User: The target is a single-stranded DNA-binding protein from Bacteroidales.

Target sequence: MPSINKVILLGHVGKEPDIRYVDQGVCVAQVRLATNEPGYTLANGTQVPERTEWHNVIFWRKLAETVEKYVHTGDAIYVEGKIQSRSYDDKQGITRYITEIWAEDLKLFSSKKDTAPTNG

Starting nanobody, numbered sequentially along the chain: QVQLVESGGGLVQAGGSLRLSCAASGRISSSYNMGWFRQAPGKERESVAAIISILGLTHYADSVKGRFTISRDNSKNTVYLQMNSLKPEDTAVYYCAASPKIIGTEPSEFDYWGQGTQVTVSS

Co-folded model of the target and the binder:
């Protein structure tokens, strides 16, 4: 039975990535990634405000090493991966749900050049 | 409620071995990270070893790499620390701990703690 589990995100990093080394130097990185949905106006004139969605993105091995070297707060990044969800009971016995994006590809944008675009 | 009970501590001569056990009760799922920590008198609690269960990874402090091995038996809901080639510097109270977080290796990242078991390594 065929199925697809694919996530594609382009957003901005919310805080410095959490970098850890485990298992004889295996790098793991956690990134809080923000994506924005633009605001709009309904037909009756009601304004719907811009909204930010936060994502927990997990990187392993070479992708995590790339995050460690090049990814900082405020950076724009492109991520492909898959959704992984799990639940646990907290100290009060309340079931909590965690949804994470397990990254499979990462694209970095850009130089920090201050050069204006051509004709701009 | 979640309870963690350590056992297997004691007095052992340098170069010897001990195996610590941590029996977990309550609603600890196999996806919880489990770890061993230790605290010597006058020192802060430090990480010894951790299992990052959902990722299938382990972590060891540099001071114990190659000598200690952490393992888990999910059928018994028990975590072990095999400690070989023990040194006087390994003398401490050893604590078992658990965390539902996806990455947890430091004491501040663990929510559930055992009472500790004393390990004393004589010269």
């Amino acid at each position: 039975m065929p199925s697809i589990n694919k996530v594609i995100l382009l957003g901005h990093v919310g805080k410095e990535p959490d970098i850890r080394y485990v298992d004889q130097g295996v790098c793991v990185a956690q990134v809080r990634l923000a994506t924005n949905e633009p605001g709009y106006t309904l037909a009756n004139g009601t304004q719907v405000p811009e909204r930010t969605e936060w994502h927990n993105v997990i990187f392993w091995r070479k992708l995590a090493e790339t995050v460690e070297k090049y990814v900082h707060t405020g950076d724009a990044i492109y991520v492909e991966g898959k959704i992984q969800s799990r639940s646990y009971d907290d100290k009060q016995g309340i079931t909590r749900y965690i949804t994470e994006i397990w990254a499979e590809d990462l694209k970095l944008f850009s130089s920090k050049k201050d050069t204006a675009p051509t004709n701009g | 409620q979640v309870q963690l009970v350590e056992s297997g501590g004691g007095l052992v001569q340098a170069g010897g071995s001990l195996r610590l056990s941590c029996a977990a009760s309550g609603r600890i799922s196999s996806s919880y990270n489990m770890g061993w920590f230790r605290q010597a008198p006058g020192k802060e609690r430090e990480s010894v070893a951790a299992i990052i269960s959902i990722l299938g990874l382990t972590h060891y402090a540099d001071s114990v790499k190659g000598r200690f091995t952490i393992s888990r038996d999910n059928s018994k809901n028990t975590v072990y620390l095999q400690m070989n080639s023990l040194k006087p510097e390994d003398t401490a109270v050893y604590y078992c701990a658990a965390s539902p977080k996806i990455i947890g290796t430091e004491p501040s990242e663990f929510d559930y703690w055992g009472q500790g078991t004393q390990v004393t390594v004589s010269s």

All structures and binding effects discussed here are computed predictions, not measurements.

Tell me if L57K in the binder compromises binding.

Reply: Yes, predicted binding is compromised. The change puts a positive charge in place of a hydrophobic side chain in CDR2. Neither sequence can be placed reliably on the target, so contacts cannot explain the drop. The starting design remains the parent sequence.

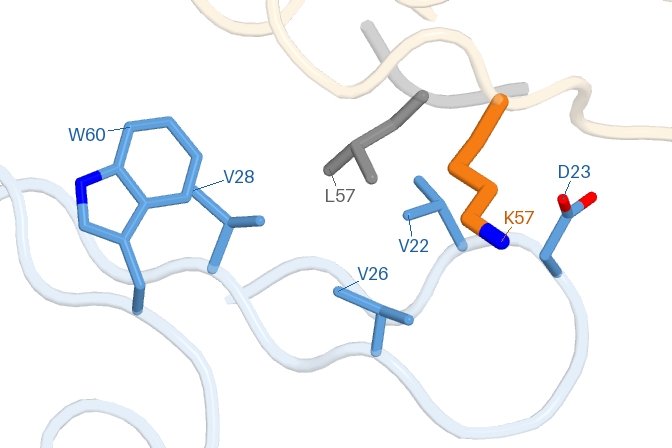
L57K near target V22, D23, V26, V28 and W60, with the old side chain gray, the new one orange and target residues blue. These views use one predicted model apiece and draw its polar contacts as dashes; the description keeps to bonds found in a majority of the models.

User: Does P100A give this binder better affinity than the parent sequence has?

Reply: No, predicted affinity is about equal. Alanine removes proline's backbone constraint in CDR3, but the binding mode is uncertain with either residue. The binder keeps P100.

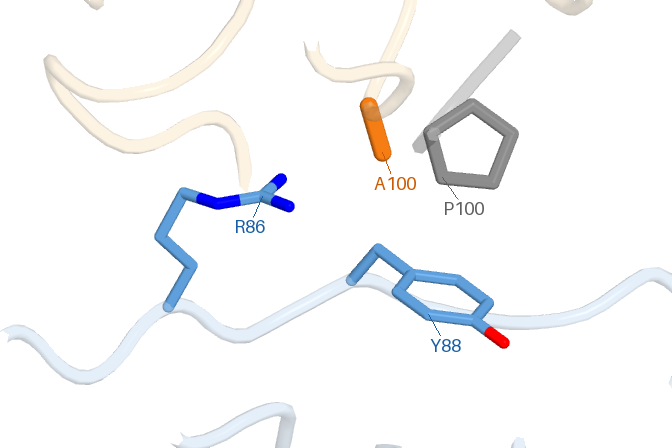
P100A with target R86 and Y88.

User: How would binding shift if the binder took on Y32M?

Reply: It is predicted to strengthen. The binder now settles into a credible pose, with M32 in CDR1 resting against target Y88. Flexible methionine may fit that ring better than a rigid tyrosine does, though there is no reliable earlier pose for comparison. Y32M joins the parent sequence.

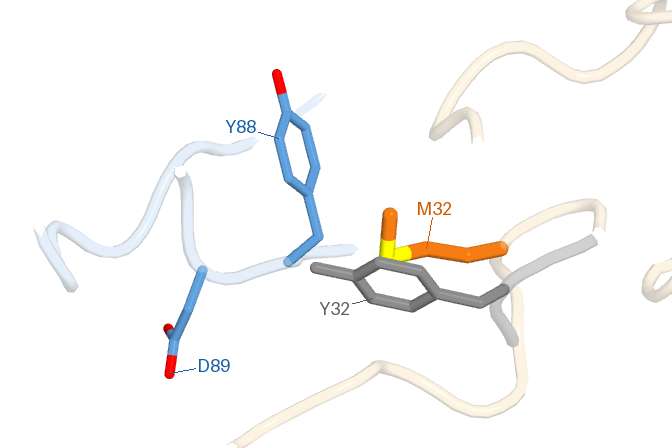
Y32M with target Y88 and D89.

User: Does E109Q do anything to binding at all?

Reply: Yes, it weakens predicted binding. E109 in CDR3 forms a salt bridge with target R20, while also lying near the like-charged target D18. With neutral glutamine the pose becomes uncertain, which suggests that the attraction is worth more than the repulsion costs. E109 stays.

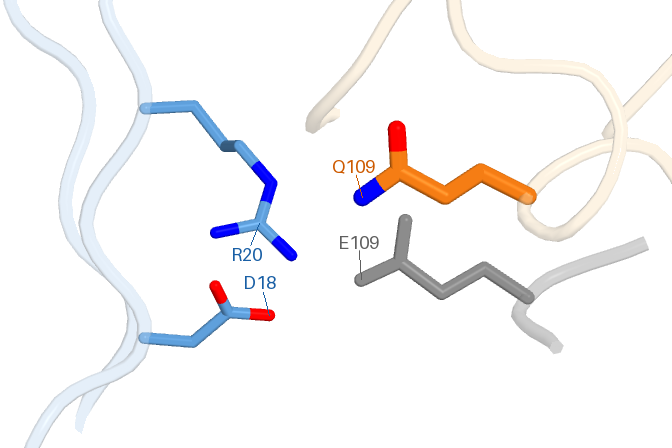
E109Q with target D18 and R20.

User: Is the L57Y variant a poorer binder than the parent sequence?

Reply: No, it is modelled as equivalent. Leucine lies against target V22, D23 and V26. Tyrosine keeps the valine contacts and trades D23 for a hydrogen bond to target R61. Meanwhile, binder L55 leaves target V28, and binder T58 loses its backbone hydrogen bond with target D23. The gain and losses may cancel, and L57 is retained.

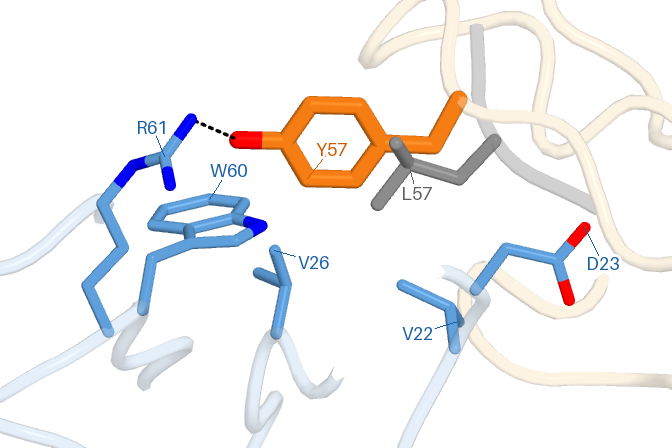
L57Y with target V22, D23, V26, W60 and R61.

User: If I102V were made, would you call the result a stronger or weaker binder?

Reply: Neither; the prediction is comparable to before. Both side chains at this CDR3 position touch target I58, E100 and W102, so isoleucine's extra carbon seems dispensable. The parent sequence is unchanged.

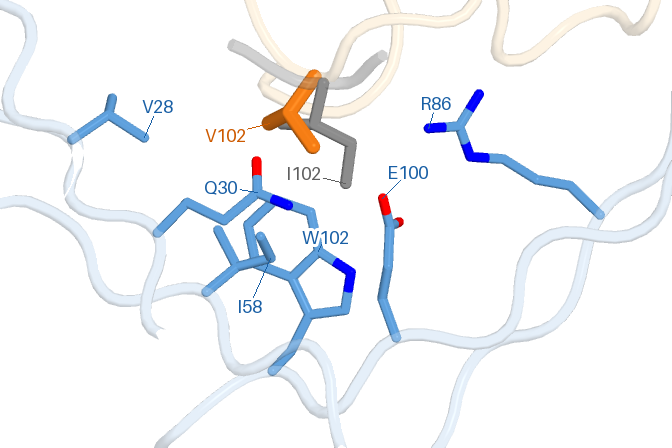
I102V with target residues including I58, E100 and W102.

User: Tell me if K101F compromises binding.

Reply: Yes, predicted binding is severely compromised. K101 only grazes target R86, yet with phenylalanine the binder has no dependable placement. So light a contact does not explain so large a loss, though a bulky aromatic group might disturb the shape of CDR3. K101 stays.

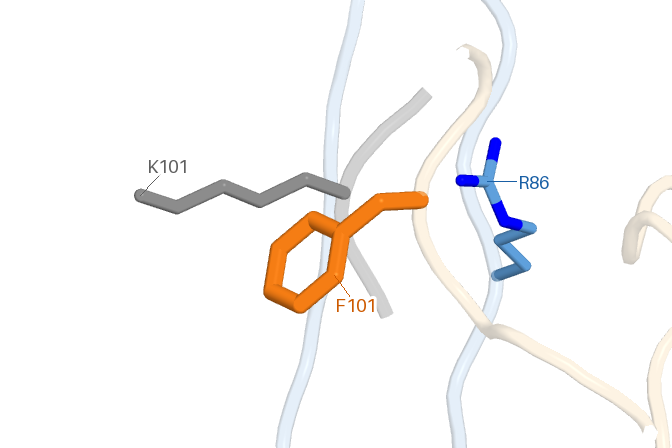
K101F with target R86.

User: Does G56Y+L57R+I103Y give better affinity than the parent sequence has?

Reply: No, predicted affinity is poorer. In the parent's CDR2, G56 has no stable target contact and L57 covers target V22, D23 and V26, while I103 in CDR3 meets target R20 and V28. The variant lacks a clear pose. Extra bulk or charge may suit this valine-rich surface badly, but this step cannot single out a cause, and none of the changes is kept.

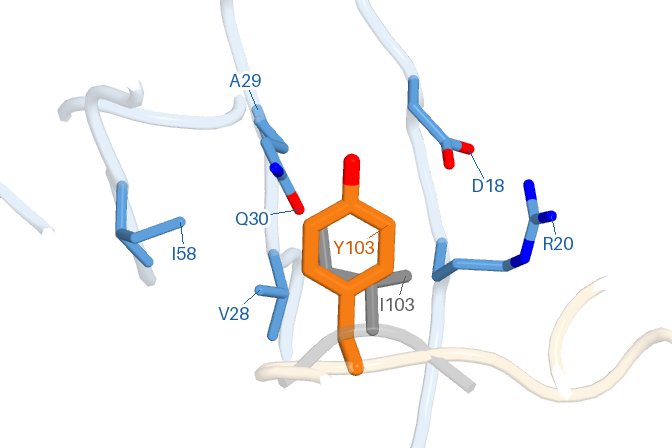
I103Y, with the variant laid onto the earlier design's pose, near target D18, R20, V28, A29, Q30 and I58.

User: How would binding shift with M32Y+I52L+E109D?

Reply: It is expected to weaken. In the parent, M32 touches target Y88, I52 in CDR2 touches target V22, and E109 pairs with target R20. The variant's placement is uncertain. Undoing the helpful Y32M is a plausible cause, although the shorter aspartate might also reach R20 less well. The set is dropped.

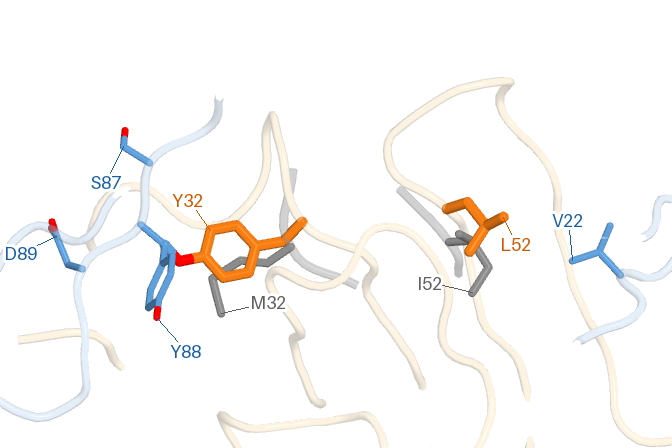
M32Y and I52L with target V22, S87, Y88 and D89.

User: Does L55F+P100V+Y112K do anything to binding?

Reply: Yes, it weakens computed binding. The parent's L55 in CDR2 nestles against target V28, W60 and W102. In CDR3, P100 lies on target Y88 and hydrogen-bonds through its backbone to target R86, while Y112 bonds to the backbone of target D89 and touches target D90. The variant has no trustworthy pose. Losing the proline and tyrosine rings could loosen the hold on that strand, but their effects are not separated here. The parent sequence stands.

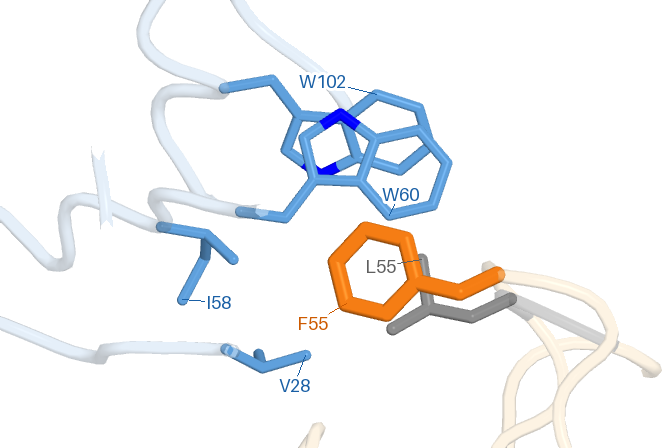
L55F with target V28, I58, W60 and W102.

User: Is the E106Q variant a poorer binder than the parent sequence?

Reply: No, it is predicted to be equivalent. E106 in CDR3 merely brushes target R20, and glutamine makes no lasting contact, so this charge appears to matter little. Binder Y60 gains a backbone hydrogen bond to target D23 without evident benefit. The change is not carried forward.

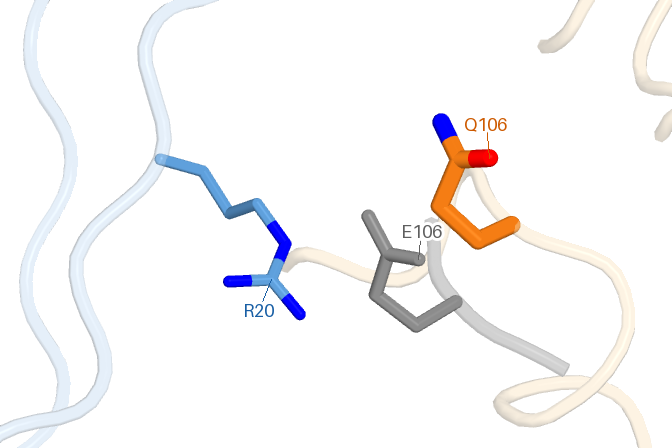
E106Q with target R20.

User: If I54R were made, would you call the result stronger or weaker?

Reply: Stronger, by prediction. I54 in CDR2 contacts only target W102. Arginine preserves that contact and adds a salt bridge with target E100 and a hydrogen bond to target Q84. It also lies against target R86, where the new polar bonds presumably outweigh the repulsion between like charges. At target D23, binder H59 and the backbone of binder Y60 take over hydrogen bonding from T58. I54R enters the parent sequence.

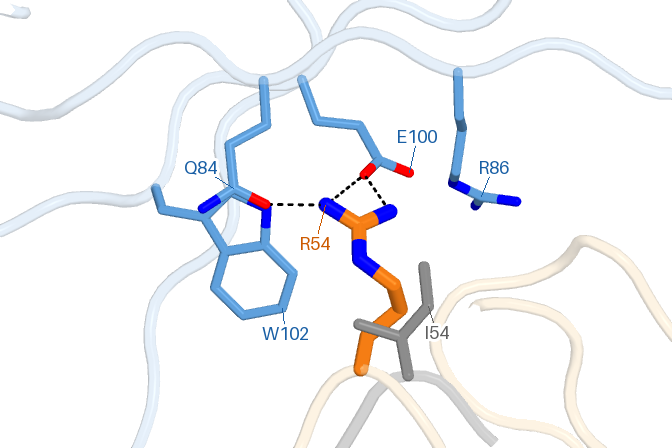
I54R with target Q84, R86, E100 and W102.

User: Tell me if I52L compromises binding.

Reply: No, predicted binding is intact. Either isomer covers target V22. Binder S29 gains contact with target Y88, and binder L57 with target V22 and D23, while binder H59 and Y60 let go of D23. It looks like an even exchange, and the parent keeps I52.

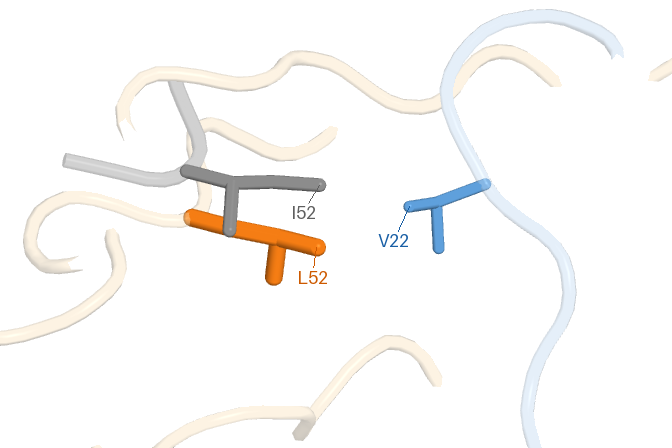
I52L with target V22.

User: Does L55F+I102T+E109Q give better affinity than the parent sequence has?

Reply: No, computed affinity is poorer. F55 adds target I58 to leucine's contacts. T102 gives up packing against target Q30 and W102 but hydrogen-bonds to target R86 and E100. Q109 replaces the salt bridge to target R20 with a hydrogen bond to target D18, and contacts around target V22 and D23 also rearrange. The lost salt bridge is the likeliest cause, since E109Q alone is unfavorable in an earlier step. The parent sequence stays as it is.

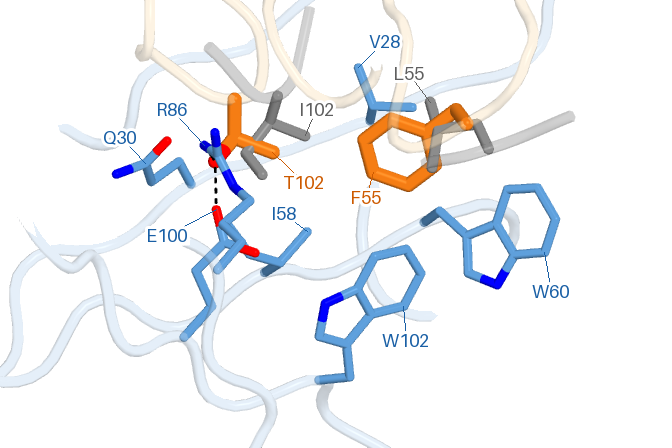
I102T and L55F with target V28, Q30, I58, W60, R86, E100 and W102.

User: How would binding shift with L55F alone?

Reply: It would probably not shift, according to the prediction. Phenylalanine keeps leucine's contacts with target V28, W60 and W102 and extends to target I58. This hydrophobic patch seems to accept the larger ring without rewarding it, so the parent keeps L55.

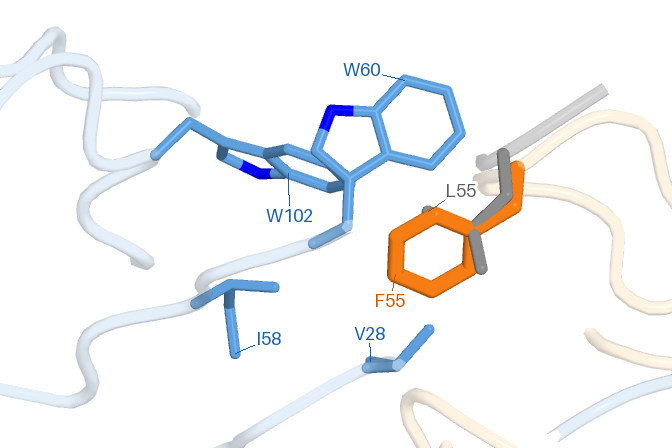
L55F with target V28, I58, W60 and W102.

User: Does I52L+L55F+I102T do anything to binding at all?

Reply: Yes, it greatly strengthens predicted binding. L52 still covers target V22, and F55 reaches target I58 as well as V28, W60 and W102. T102 stays against target I58 while exchanging its other packing for hydrogen bonds to target R86 and E100. Binder L57 gains target V22 and W60, binder T58 replaces H59 as a hydrogen-bond partner of target D23, and binder I103 leaves target V22.

Threonine plausibly suits a spot where hydrophobic and charged residues meet, because it offers both a methyl and a hydroxyl group. I52L and L55F are each neutral alone, but I102T is never tried alone, so the credit belongs to the combination. All three changes are kept.

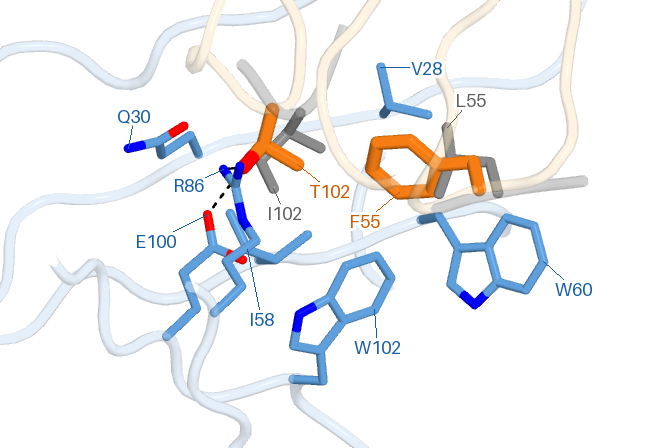
I102T and L55F with target V28, Q30, I58, W60, R86, E100 and W102.

User: Which design comes out best overall?

Reply: The one carrying Y32M+I52L+I54R+L55F+I102T. It is predicted to bind far better than the start, with moderate confidence in the modelled interface.

Final sequence: QVQLVESGGGLVQAGGSLRLSCAASGRISSSMNMGWFRQAPGKERESVAAILSRFGLTHYADSVKGRFTISRDNSKNTVYLQMNSLKPEDTAVYYCAASPKTIGTEPSEFDYWGQGTQVTVSS

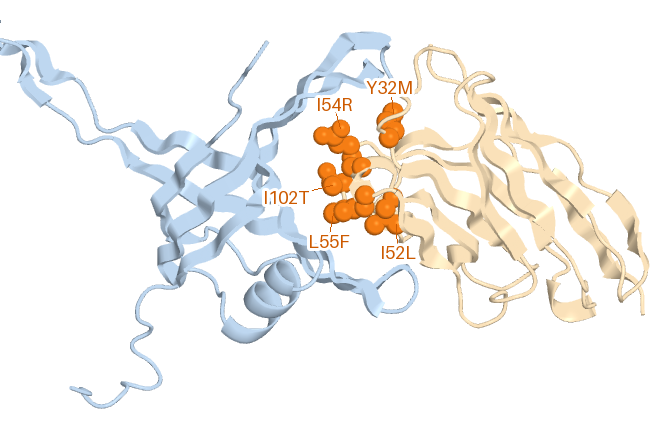
The whole final complex, with the target pale blue, the binder pale orange and side chains that differ from the start as orange spheres.

User: What does this target want from a binder?

Reply: The predictions favor hydrophobic cover for the target's strands, bordered by matching polar groups. In CDR2, binder L52, F55 and L57 together cover target V22, V26, V28, I58, W60 and W102. There is some latitude here, since isoleucine at 52, leucine at 55 and tyrosine at 57 each do about as well in single comparisons.

Beside that patch, binder position 54 favors arginine, which is long enough to lie along target W102 and pair with target E100. At binder position 102, a small side chain with a hydroxyl is favored in the company of L52 and F55. Methionine is preferred to tyrosine at binder position 32, against target Y88, and glutamate to glutamine at 109, opposite target R20. Binder I103 and T105 also engage R20, while binder R27, P100 and Y112 hold the target stretch from R86 to K91, although no step shows any of these to be individually necessary.

The predictions argue against neutralizing binder E109, restoring tyrosine at 32, placing lysine at 57 and, most strongly, putting phenylalanine at 101, even though the lysine there scarcely meets the target.